Interviewer: The target is the ribonuclease P protein component from Alphaproteobacteria: MTRPAVERLKRRAEFVALSRAKRSTAQPGLVLQAAKRRDLPGPTRPGLTDNAVRIGFTASKKVGGAVQRNRAKRRLRAIADEVLVPHAKSGVDFVLIARAGTLDRRFDDLRTDMEKAMKRLKVWTISDDRNTTPNAHQPSRQDGRGSSE

The starting design is a 75-residue minibinder: HHLSEEEKRRKLRMLYEDFEEEMEDLVDDARSKVRKALESGKDVEEKLAKIFRKFEKNVAIMESDYYEARRKILQ

The predicted pose of the binder on its target:
């Protein structure tokens, strides 16, 4: 069992498309947007594999200046690496949006936020060590996790 | 607690990619502020000096964050 490949959404058109899909939920530490990959406007997008996880990250201006927004996005990338990628429903594109509270929220609470958001949008898959998420090529848990300090 | 060598490599690649994206964001932010200062036509030299000092500070912070994250991965 291998960890799915991850592709970063970077183009403005991709972020606009996910916002227009109107499938989002807000949690205290993040906003999750999701859309079926095939429902996005334009041609079918290439992925590394059919089961690749595609994620974009952005930050609200309410988070602060450029450094604060970068730090908030790092926290979300760590949460996504740990929680979203291993549980993501196939064929769905995601955007995570940092909020004013993202920097100050405990990392354990961000984990809970991520899980709740995914379950609310029905994009959570049940996972265990043997079925969906061997961690052979997982993006870093520690480099962006912010540790439980 | 201990990462395998493959996990360390994966986390380092992610760290490098994130650093590159964040540097692009800092540069874009500074360029936008420079453009606005030049368009204002008022106190331009003072505004530019503040923009460049802030940019240097932001880069130093991001470099510090990068080395701290790298150290944690390599522990």
């Amino acid at each position: 069992m291998t960890r799915p490949a991850v592709e970063r959404l970077k183009r403005r058109a991709e972020f606009v498309a996910l916002s227009r899909a109107k499938r989002s939920t807000a949690q205290p530490g993040l906003v999750l947007q999701a859309a079926k990959r095939r429902d996005l406007p334009g041609p079918t997008r290439p992925g590394l594999t059919d089961n690749a996880v595609r994620i974009g990250f952005t930050a609200s201006k309410k988070v602060g200046g450029a450094v604060q927004r970068n730090r908030a996005k790092r926290r979300l990338r760590a949460i996504a690496d740990e929680v979203l990628v291993p549980h993501a429903k196939s064929g769905v594109d995601f955007v995570l949006i940092a909020r004013a509270g993202t920097l100050d929220r405990r990392f354990d609470d961000l984990r809970t936020d991520m899980e709740k958001a995914m379950k609310r949008l029905k994009v959570w898959t049940i996972s265990d060590d043997r079925n969906t998420t061997p961690n052979a090529h997982q993006p870093s848990r520690q480099d962006g996790r912010g540790s439980s300090e | 607690h201990h990462l395998s060598e493959e996990e360390k490599r994966r986390k380092l690649r992610m760290l490098y990619e994130d650093f590159e994206e964040e540097m692009e964001d800092l540069v874009d932010d500074a360029r936008s502020k420079v453009r606005k200062a030049l368009e204002s036509g008022k106190d331009v030299e003072e505004k530019l000096a503040k923009i460049f000092r802030k940019f240097e500070k932001n880069v130093a912070i991001m470099e510090s964050d990068y080395y701290e994250a790298r150290r944690k991965i390599l522990q």

Where do they meet?

Designer: Along a positively charged face of the target, including Arg8, Lys73, Arg74 and Arg77, next to its uncharged Ala66, Val67 and Asn70. The binder presents two helices rich in acidic side chains. Every structure and binding outcome here is computed, not measured.

Interviewer: Would changing the binder's glutamate 22 to glutamine, aspartate 25 to leucine and aspartate 65 to threonine be preferred over the start?

Designer: No, the start is predicted to bind far better. These acids form salt bridges with the target's Arg71, Lys73, Arg74 and Arg77. Neutralizing them together probably costs too much attraction, and no reliable pose emerges.

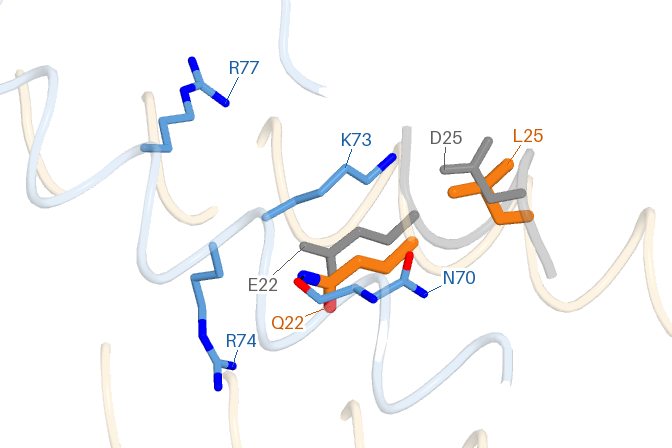
Glutamate 22 to glutamine and aspartate 25 to leucine near target Asn70, Lys73, Arg74 and Arg77, with old side chains gray, new ones orange and target residues blue. These views use one predicted model apiece and draw its polar contacts as dashes; only those that persist from model to model count as bonds in the text.

Interviewer: Do glutamate 22 to methionine, aspartate 25 to glutamate and aspartate 65 to glutamate disrupt association?

Designer: Yes, predicted association weakens. The lengthened acids keep their salt bridges, but Met22 only rests against target Asn70, without the old links to Arg74 and Arg77. The binder shifts, and its Leu26 leaves target Ala66.

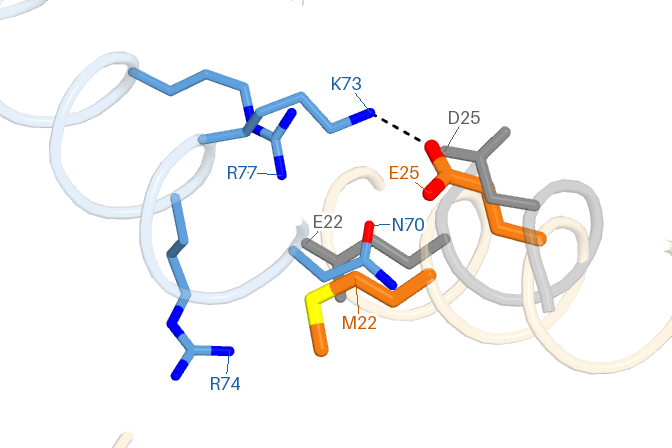
Glutamate 22 to methionine and aspartate 25 to glutamate near target Asn70, Lys73, Arg74 and Arg77.

Interviewer: Does arginine 10 to proline make a stronger or weaker binder?

Designer: A weaker one, in the prediction. The binder loses its salt bridge to target Asp81, and proline may distort the first helix. In the shifted pose, binder Met14 and Glu21 lose target Arg77 and Arg8, respectively.

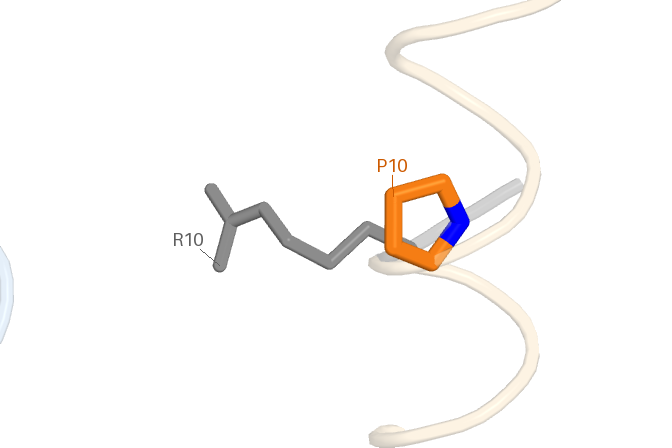
Arginine 10 to proline, with the old binder overlaid on the new pose and no target residue close enough to draw.

Interviewer: Would a variant with methionine 14 to tryptophan, leucine 26 to tyrosine and methionine 62 to glutamine be preferred?

Designer: No, the start is expected to bind better. Trp14 spreads beyond target Arg77 onto Val6, Arg8, Phe57 and Asp81, while Tyr26 and Gln62 hydrogen-bond to target Asn70 and Arg74. The pose moves and binder Asn58 leaves target Val67, but the contacts don't clearly explain the decline.

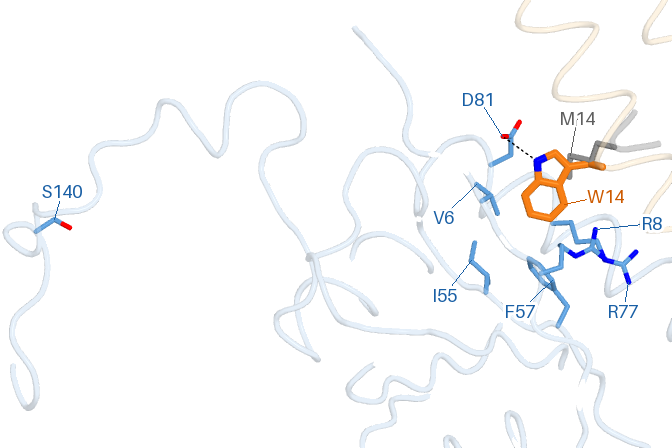
Methionine 14 to tryptophan among target Val6, Arg8, Phe57, Arg77 and Asp81.

Interviewer: Does alanine 69 to proline disrupt association?

Designer: Yes, modelled binding falls. Neither residue holds a steady target contact. Proline lacks the backbone hydrogen a helix needs, so it may bend the second helix. The pose shifts, and binder Met14 comes off target Arg77.

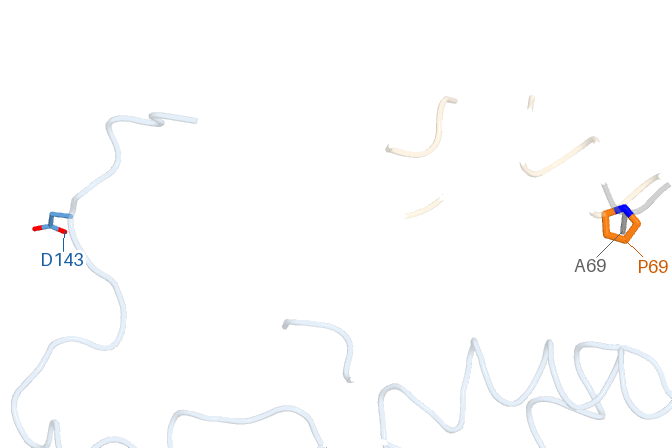
Alanine 69 to proline, with target Asp143.

Interviewer: Is the glutamate 22 to tyrosine variant stronger or weaker?

Designer: Stronger, by prediction, and it becomes the parent sequence. Tyr22 gives up salt bridges to target Arg74 and Arg77 but lies against Val67 as well as Asn70. The binder resettles, and its Asp25 hydrogen-bonds to that asparagine. A broad ring seems to suit this uncharged patch.

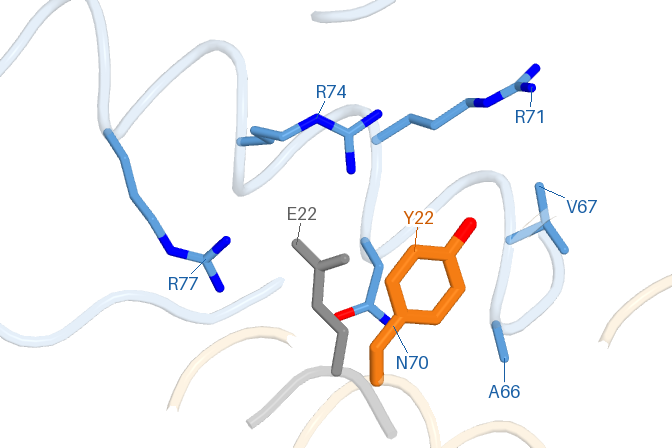
Glutamate 22 to tyrosine near target Val67, Asn70, Arg74 and Arg77.

Interviewer: Would aspartate 18 to glutamate, aspartate 43 to asparagine and methionine 62 to glutamate improve on that parent?

Designer: No, the parent is predicted to bind far better. Glu18 still touches target Arg77 but loses the salt bridges to it and Arg8, so length may matter as well as charge. Binder Glu62 only grazes target Asn70, and loop position 43 makes no lasting contact. The effects can't be separated here.

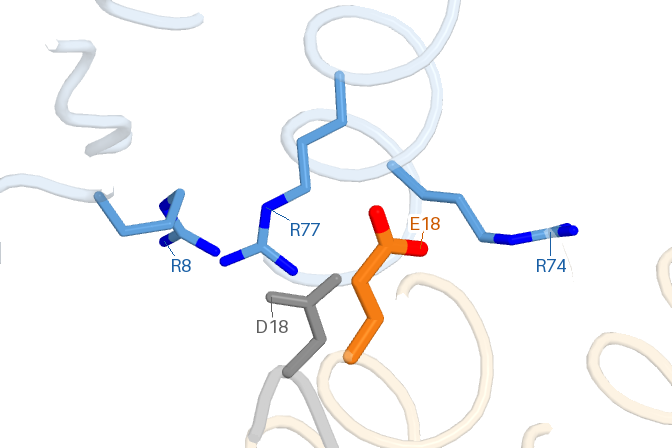
Aspartate 18 to glutamate near target Arg8, Arg74 and Arg77.

Interviewer: Do glutamate 17 to glutamine, aspartate 18 to alanine and phenylalanine 19 to tyrosine disrupt association?

Designer: Yes, severely, in the model. Removing the acids removes salt bridges to target Lys10, Arg8 and Arg77. The binder adopts a different pose, with its residue 19 leaving target Arg74 and just brushing Val67.

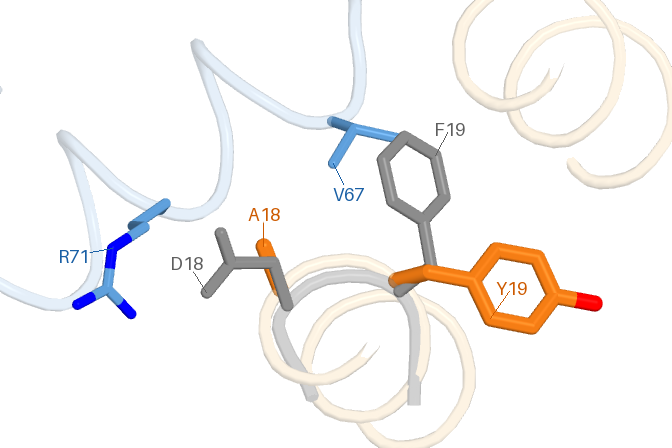
Aspartate 18 to alanine and phenylalanine 19 to tyrosine near target Val67 and Arg71, with the old binder overlaid on the new pose.

Interviewer: Is methionine 62 to glutamate, on its own, stronger or weaker?

Designer: Much weaker, as predicted. Unlike methionine, Glu62 hydrogen-bonds to target Asn70 and pairs with Arg74. However, binder Asp25 loses Asn70 and binder Asp65 loses target Arg71. The added acid may compete with those already there.

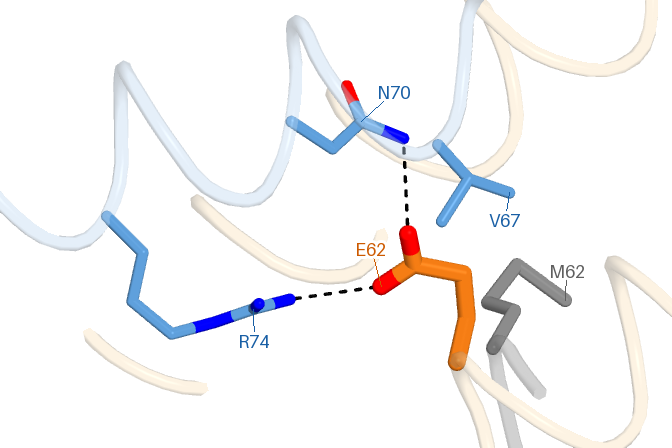
Methionine 62 to glutamate near target Val67, Asn70 and Arg74.

Interviewer: Would methionine 14 to alanine, tyrosine 22 to histidine and aspartate 25 to asparagine be preferred?

Designer: No, the prediction strongly favors the parent, and the variant has no dependable pose. It shrinks the ring covering target Val67 and Asn70, removes the charge facing Lys73 and trims a side chain near Arg8. Any of these could contribute.

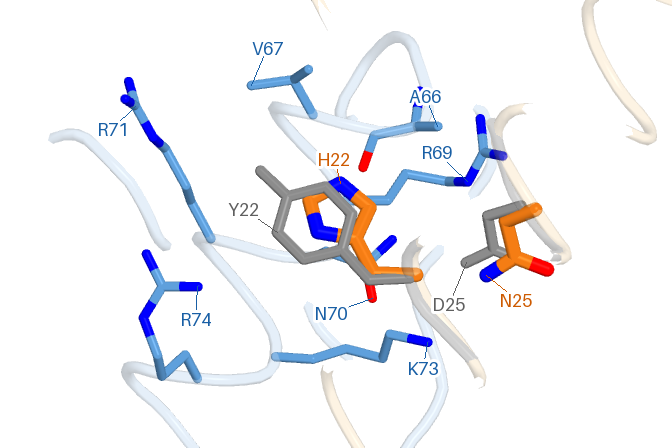
Tyrosine 22 to histidine and aspartate 25 to asparagine near target Val67, Asn70 and Lys73, with the variant overlaid on the parent's pose.

Interviewer: Do lysine 11 to arginine, glutamate 21 to aspartate and tyrosine 22 to glutamate disrupt association?

Designer: Yes, computed binding drops sharply. Glu22 regains target Arg74 and Arg77 but loses Val67, and binder Asp25 lets go of target Asn70. Arg11 fails to keep lysine's salt bridge with target Asp81, while position 21 stays loosely engaged.

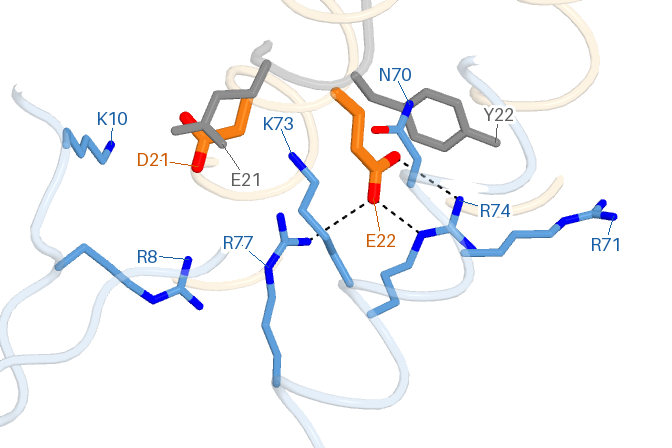
Tyrosine 22 to glutamate and glutamate 21 to aspartate near target Arg8, Asn70, Arg74 and Arg77.

Interviewer: Do aspartate 18 to isoleucine, isoleucine 61 to leucine and aspartate 65 to glutamate give a stronger or weaker binder?

Designer: A far weaker one is expected. Leu61 and Glu65 keep their predecessors' contacts. Ile18 leans on target Arg74 and Arg77 but cannot form aspartate's salt bridges to Arg8 and Arg77, which makes it the likeliest cause.

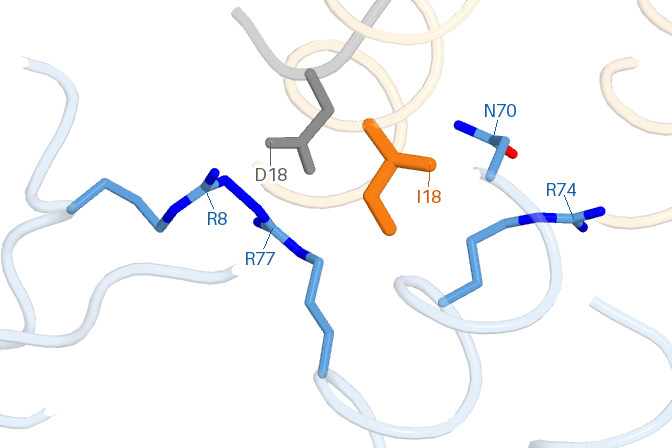
Aspartate 18 to isoleucine near target Arg8, Arg74 and Arg77.

Interviewer: Would aspartate 25 to asparagine, leucine 26 to valine and methionine 62 to glutamate be preferred?

Designer: Yes, this variant is predicted to bind better and becomes the parent sequence. Asn25 gives up target Lys73 but keeps its hydrogen bond to Asn70, while Glu62 engages Asn70 and Arg74. Binder Tyr22 trades target Val67 for Arg74 and Arg77, and Val26 makes only light contact.

Interviewer: Why does Glu62 fare differently here?

Designer: Perhaps a neutral residue 25 lets both side chains share target Asn70 without repelling each other. That is an inference, since Val26 arrives too.

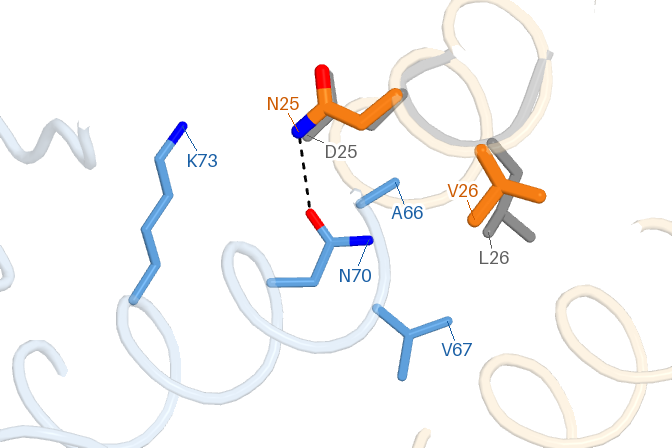
Aspartate 25 to asparagine and leucine 26 to valine near target Ala66, Val67, Asn70 and Lys73, with the old binder overlaid on the new pose.

Interviewer: Do methionine 14 to serine, isoleucine 61 to valine and aspartate 65 to glutamate disrupt association?

Designer: No, predicted association is about the same, and the parent stays. Ser14 swaps contact with target Arg8 for a hydrogen bond to Arg77. Val61 loosens on target Val67, and Glu65 touches Arg74 without a salt bridge. Gains and losses may cancel.

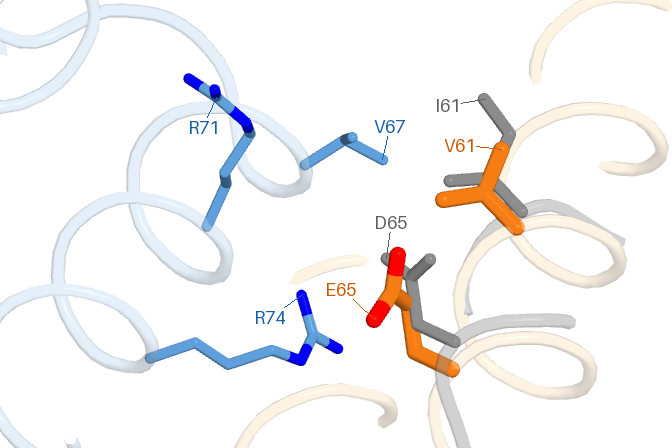
Aspartate 65 to glutamate and isoleucine 61 to valine near target Val67, Arg71 and Arg74.

Interviewer: Is the variant with tyrosine 22 to aspartate, alanine 30 to lysine and arginine 31 to glutamate stronger or weaker?

Designer: Much weaker, the model predicts. Asp22 forms salt bridges with target Arg74 and Arg77, but these seem a poor substitute for the ring lying against them. Binder Glu17 also loses target Lys10. Positions 30 and 31 make no steady contact, though indirect effects are possible.

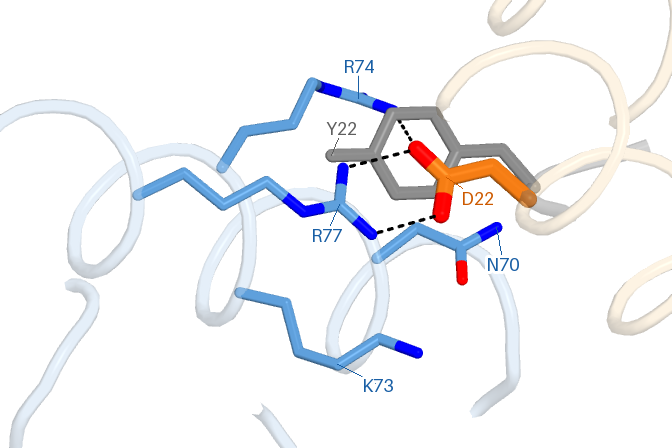
Tyrosine 22 to aspartate near target Asn70, Lys73, Arg74 and Arg77.

Interviewer: Would lysine 11 to arginine, methionine 14 to glutamate and glutamate 62 to glycine be preferred?

Designer: No, the parent is expected to bind far better, and the variant finds no convincing pose. Gly62 has no side chain to reach target Asn70 or Arg74 and may loosen its helix. Replacing Met14, which rests on target Arg8, could also matter.

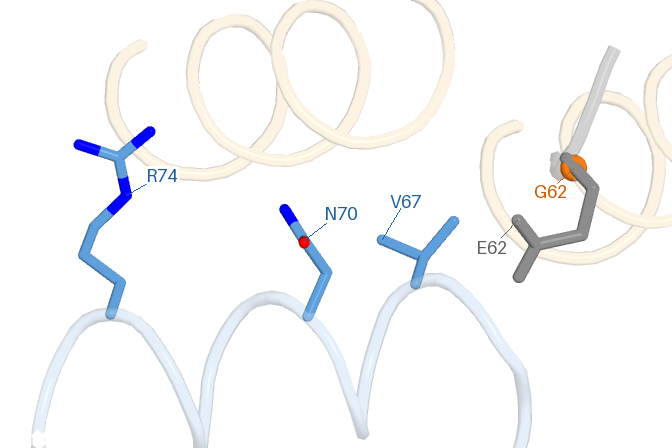
Glutamate 62 to glycine near target Val67, Asn70 and Arg74.

Interviewer: Which design is best overall?

Designer: The one carrying glutamate 22 to tyrosine, aspartate 25 to asparagine, leucine 26 to valine and methionine 62 to glutamate. It has a confidently modelled interface and is predicted to bind far better than the start: HHLSEEEKRRKLRMLYEDFEEYMENVVDDARSKVRKALESGKDVEEKLAKIFRKFEKNVAIEESDYYEARRKILQ

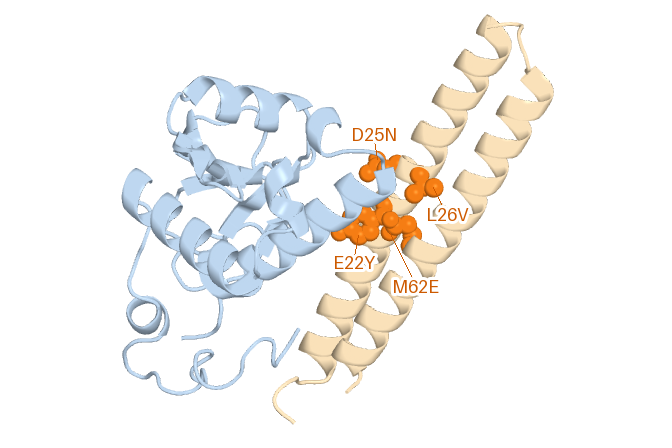
The final complex, with the target pale blue, the binder pale orange and side chains that differ from the start as orange spheres.

Interviewer: What does this target want from a binder?

Designer: The predictions favor acids around an aromatic center. Binder Tyr22, the only substitution to help alone, covers target Asn70, Arg74 and Arg77. Around it, binder Glu17 meets target Lys10, Asp18 meets Arg8 and Arg77, Glu21 meets Lys73 and Arg77, Asp29 meets Arg69, and Asp65 meets Arg74. Binder Asn58 and Ile61 supply uncharged contact with target Val67.

Glu62 is favored alongside Asn25 and Val26, but not by itself. The predictions discourage prolines in the helices, stripping several acids at once and exchanging Tyr22 for an acid. They also lean against replacing Asp18, although it never changes alone. Extra contacts are no guarantee of better predicted binding, especially when they displace existing ones.